Substitutions in a minibinder against an actinomycete PEP-utilising enzyme mobile domain

The binder covered a largely helical surface of the target, a PEP-utilising enzyme mobile domain-containing protein from Actinomycetes, where prolines and other nonpolar residues lay beside a glutamate and a tyrosine. Every structure and binding outcome described here was computed, not measured.

Target: MLGSTFDRMANNARITRNLPSGALVGHPASPGRAKGRVRVVDGPEEFSQFQPGEILVAKATAPAWTPLFTHAAAVVTDGGTLAAHASLVAREYGIPAVVGVGNATELLRTGQLVTVDGSAGTVEVECTAVELKGTAELPEPGA

Starting binder (66 residues): GPFSIEEYRRFLRELRAAGRRSRVIRHFRRHFRLEMRSAGSDEEKFRVLKEYREDFRIVKRYLASQ

The binder's second helix ran from target Pro63 and Pro67 to Val89, Glu92 and Tyr93, while its third covered target Pro44, Phe47 and the stretch from Pro63 to Leu68. Each mutant carried one binder substitution and was compared with the incumbent, the best design up to that point.

(1) I58G loosened the binder's predicted hold on the target greatly. Ile58, in the binder's third helix, had rested against target Pro44 and Ala64, whereas the mutant could not be placed reliably. Glycine probably left that nonpolar patch uncovered and may also have destabilised the helix.

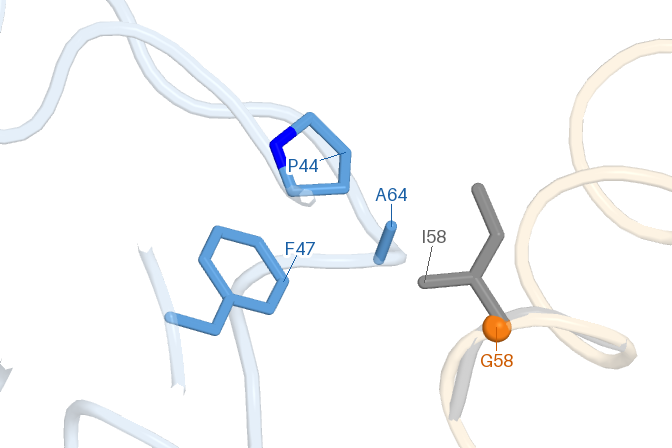
I58G laid onto the earlier pose near target Pro44, Phe47 and Ala64, with the old side chain gray, the new one orange and target residues blue. Here and below, any dashes link polar atoms that lie close in one sampled model; only those that persist from model to model count as bonds in the text.

(2) D55F appeared to leave predicted affinity far lower. Binder Asp55, in the third helix, had touched target Pro63 and Ala64 and hydrogen-bonded to the Ala64 backbone. The mutant gave no dependable binding mode. Phenylalanine cannot make that bond and was plausibly too bulky so near the target's main chain.

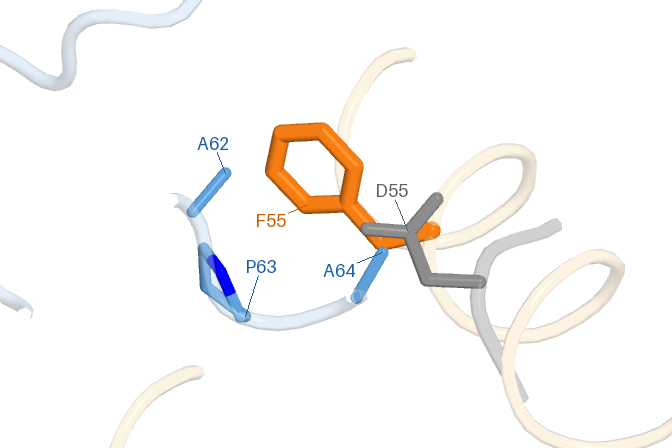
D55F beside target Ala62, Pro63 and Ala64.

(3) W at binder position 58 (I58W) brought a steep fall in predicted affinity. No credible arrangement replaced the one in which isoleucine met target Pro44 and Ala64. Since glycine had also fared badly, the site seemed to need a particular fit, which a broad indole ring did not supply.

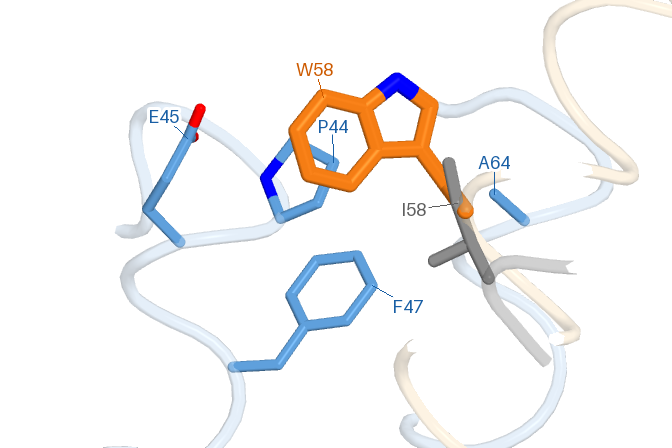
I58W with target Pro44, Glu45, Phe47 and Ala64.

(4) With F28L, predicted binding held about steady, and the incumbent was retained. Leucine, in the binder's second helix, lay against target Pro63 as phenylalanine had, suggesting that aromaticity was dispensable. Elsewhere, binder Ile58 reached target Phe47, while binder Glu51 left Pro63 and Asp55 lost its hydrogen bond to Ala64.

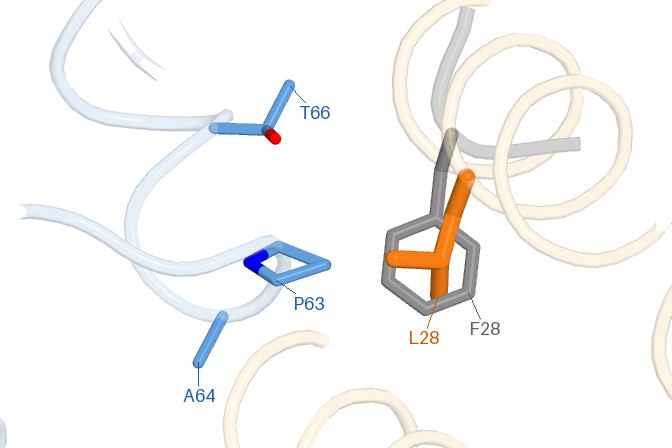
F28L with target Pro63, Ala64 and Thr66.

(5) When H31Y was made, predicted binding went down. Histidine, in the binder's second helix, had touched target Val89; tyrosine kept that contact and added Glu92. The added contact brought no net benefit, perhaps because the larger ring crowded this part of the interface.

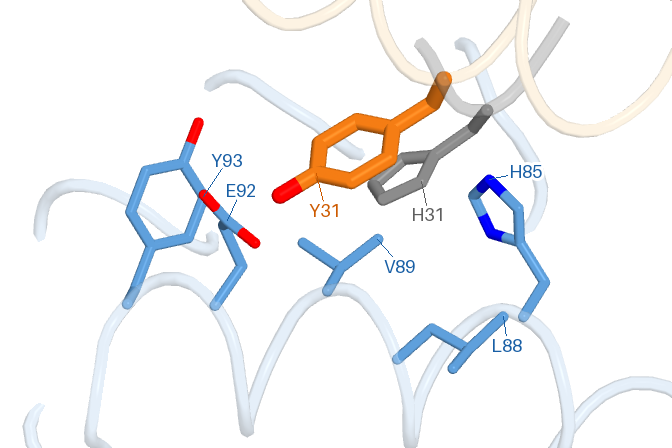
H31Y among target His85, Leu88, Val89, Glu92 and Tyr93.

(6) D55Y made the modelled grip much looser. Tyrosine met target Pro44 and Ala64 but gave up aspartate's Pro63 contact and backbone hydrogen bond. Binder Ile58 gained target Phe47, while binder His31 and Glu51 parted from Val89 and Pro63, respectively. F28L had lost the same bond harmlessly, so aromatic bulk probably contributed.

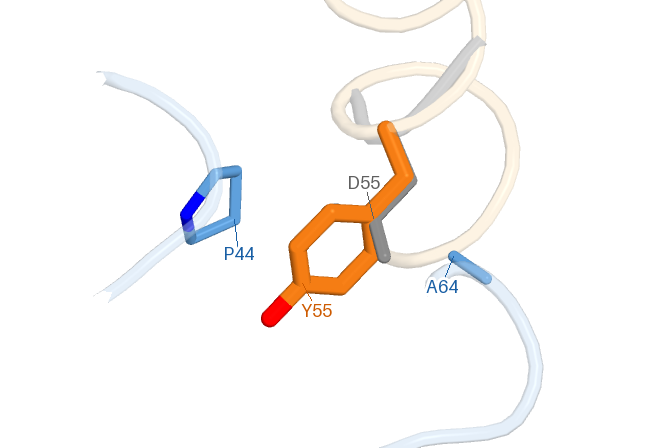
D55Y near target Pro44 and Ala64, with the old binder laid onto the new pose.

(7) F28Y left expected affinity far lower. Both rings sat against target Pro63, so the contacts did not explain the loss. Given that leucine was tolerated, the hydroxyl may have been unwelcome in a nonpolar setting.

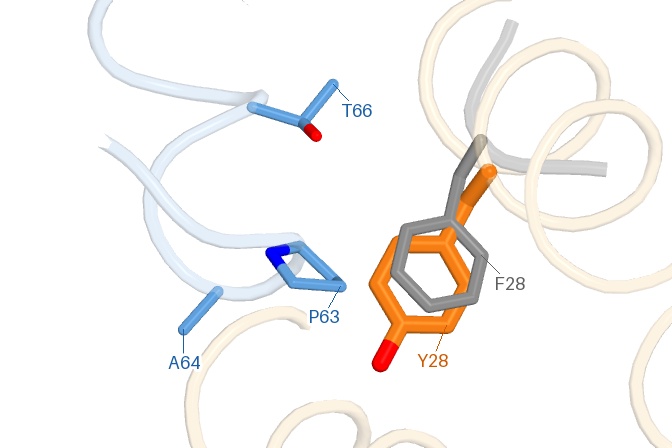
F28Y with target Pro63, Ala64 and Thr66.

(8) H31W caused a large drop in computed affinity. Tryptophan kept histidine's contact with target Val89 and added Leu88, while binder Glu51 lost target Pro63. The penalty exceeded that of tyrosine, consistent with limited room at this position.

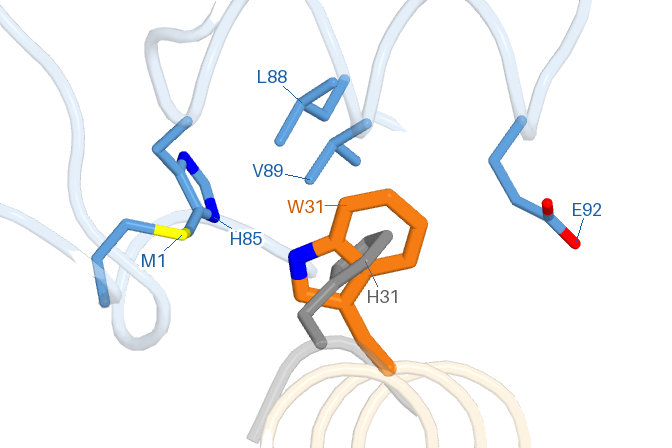
H31W with target Met1, His85, Leu88, Val89 and Glu92.

(9) With L63F, predicted binding was essentially unchanged, and the substitution was not kept. Leucine, late in the binder's third helix, had only grazed target Pro67, whereas phenylalanine settled against it. Binder Val24 gained target Thr70 and binder His31 gained Leu88, but binder Glu51 lost Pro63. Extra contact at this edge apparently mattered little.

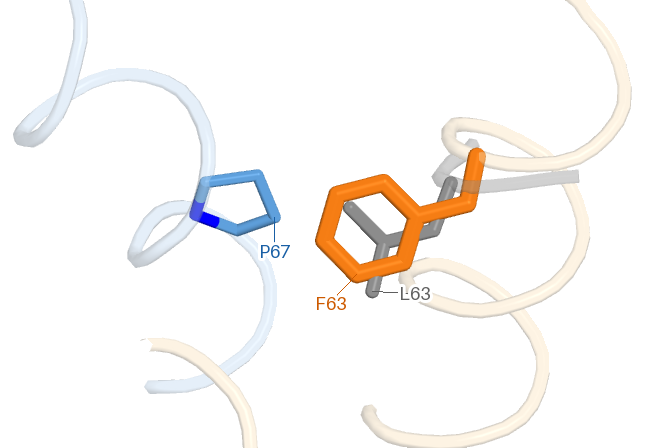
L63F beside target Pro67.

(10) On making I58M, predicted binding went sharply down. Isoleucine's contacts with target Pro44 and Ala64 gave way to an uncertain placement of the binder. Methionine is nonpolar and similar in size, so the three mutants at this position together suggested a need for isoleucine's compact, branched shape.

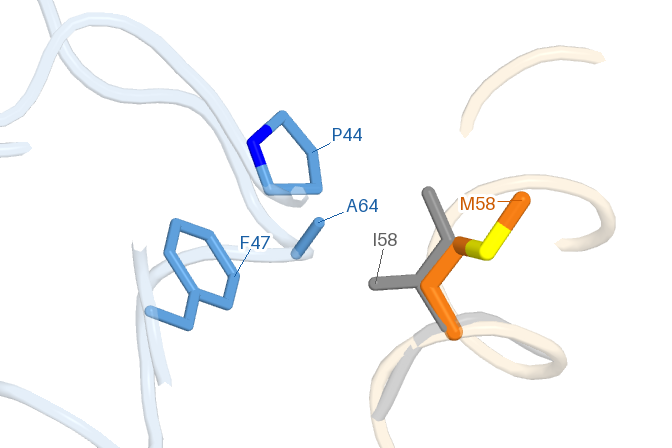
I58M laid onto the earlier pose near target Pro44, Phe47 and Ala64.

(11) H27F tightened the predicted hold, and this mutant became the incumbent. Histidine, in the binder's second helix, had both touched and hydrogen-bonded to target Tyr93. Phenylalanine gave up the bond, stayed against Tyr93 and reached Thr70. Binder Phe28 also gained target Thr66, and binder His31 gained Tyr93. Nonpolar coverage seemingly outweighed the lost polar interaction.

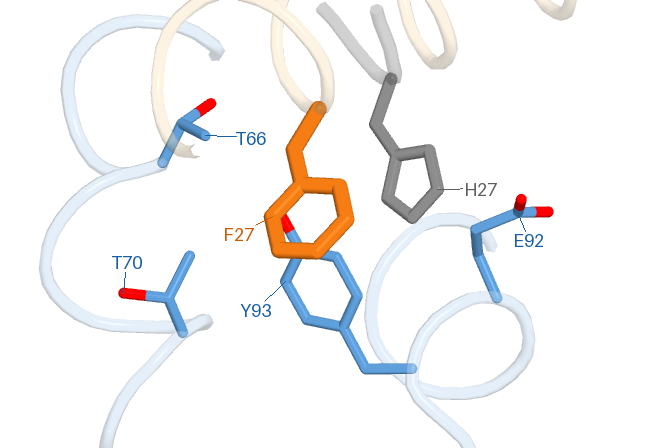
H27F among target Thr66, Thr70, Glu92 and Tyr93.

(12) F28Y, now made alongside H27F, left predicted affinity much lower. Tyrosine preserved phenylalanine's contacts with target Pro63 and Thr66, although binder His31 no longer lay against Tyr93. A penalty in both backgrounds supported the inference that the hydroxyl was poorly accommodated.

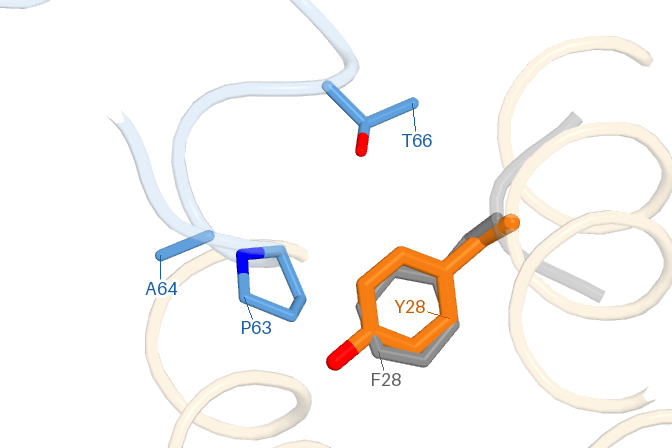
F28Y in the H27F background, with target Pro63, Ala64 and Thr66.

(13) H31A raised computed affinity and was carried forward with H27F in a new incumbent. Histidine had lain against target Val89 and Tyr93 and hydrogen-bonded to the latter; alanine had only a bond from its backbone to Tyr93. With tyrosine and tryptophan both unfavorable earlier, relief of crowding was a plausible cause, perhaps aided by alanine's preference for helices.

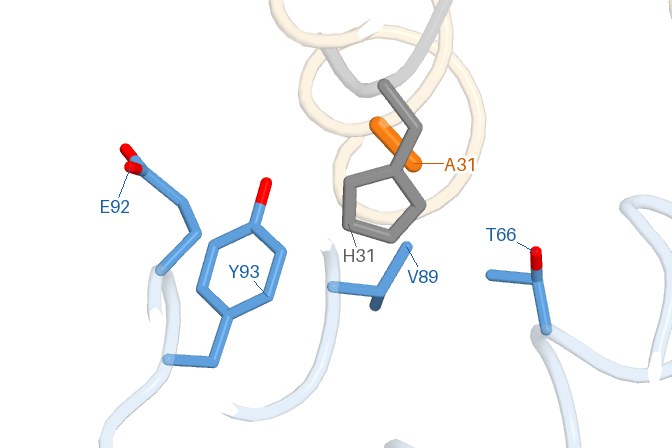
H31A with target Thr66, Val89, Glu92 and Tyr93.

(14) With V59I, predicted binding weakened. Both residues, in the binder's third helix, met target Ala64 and Pro67, and binder Phe27 gained target Val89. These contacts offered no clear explanation, though the extra carbon may have overfilled a snug site.

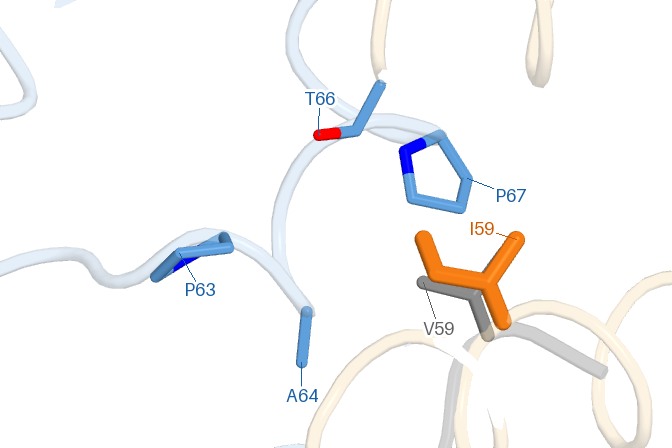
V59I with target Pro63, Ala64, Thr66 and Pro67.

(15) When L15I was made, predicted binding stayed about where it was, and the incumbent remained. Neither side chain, in the binder's first helix, touched the target consistently. Binder Val59 lost its contact with target Pro67 at no evident cost.

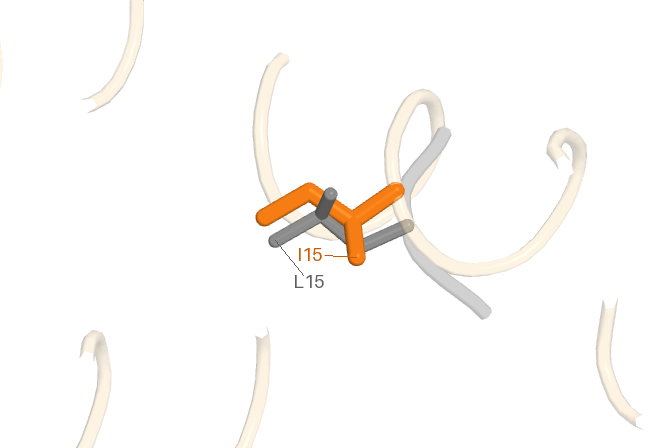
L15I, with no target residue close enough to be drawn.

(16) Y52I left the predicted hold far looser. Binder Tyr52, in the third helix, had rested on target Pro63, and the mutant could not be positioned with confidence. Aromatic faces pair well with proline rings, an interaction that isoleucine presumably could not replace.

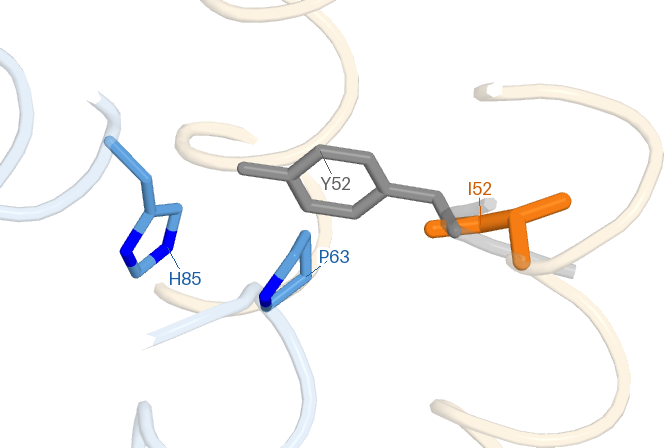
Y52I near target Pro63 and His85.

The best design overall was mutant 13, carrying H27F and H31A. It had a confidently modelled interface and was predicted to bind far better than the starting binder.

Final binder: GPFSIEEYRRFLRELRAAGRRSRVIRFFRRAFRLEMRSAGSDEEKFRVLKEYREDFRIVKRYLASQ

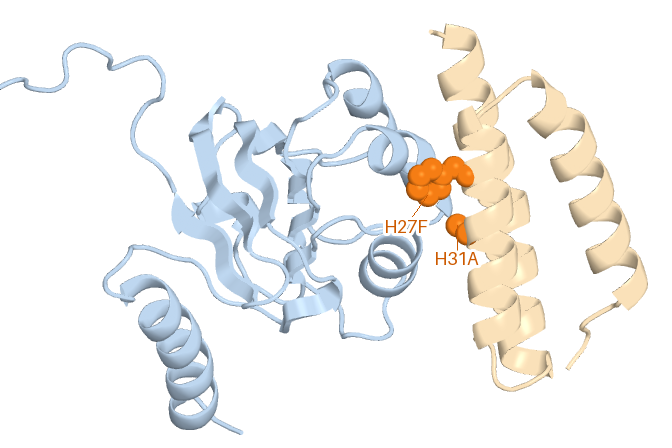
The final complex, with the target pale blue, the binder pale orange and side chains that differ from the start shown as orange spheres.

The predictions favored close-fitting side chains around target Pro63 and Ala64. On the binder's third helix, these were Tyr52 against Pro63, small, polar Asp55 at the Ala64 backbone, branched Ile58 over Pro44 and Ala64, and Val59 between Ala64 and Pro67. On the second helix, they favored a nonpolar phenylalanine or leucine at 28, phenylalanine at 27 against target Thr70 and Tyr93, and a small alanine at 31. Among binder residues never varied, Arg30 formed a salt bridge with target Glu92, Leu34 met Leu88 and Glu92, Val24 met Pro67, and Tyr62 covered Phe47 and Pro67.

The predictions argued against large rings at binder positions 31 and 55, tyrosine at 28, isoleucine at 52 or 59, and glycine, methionine or tryptophan at 58. Matching shape and polarity appeared to count for more than adding contacts.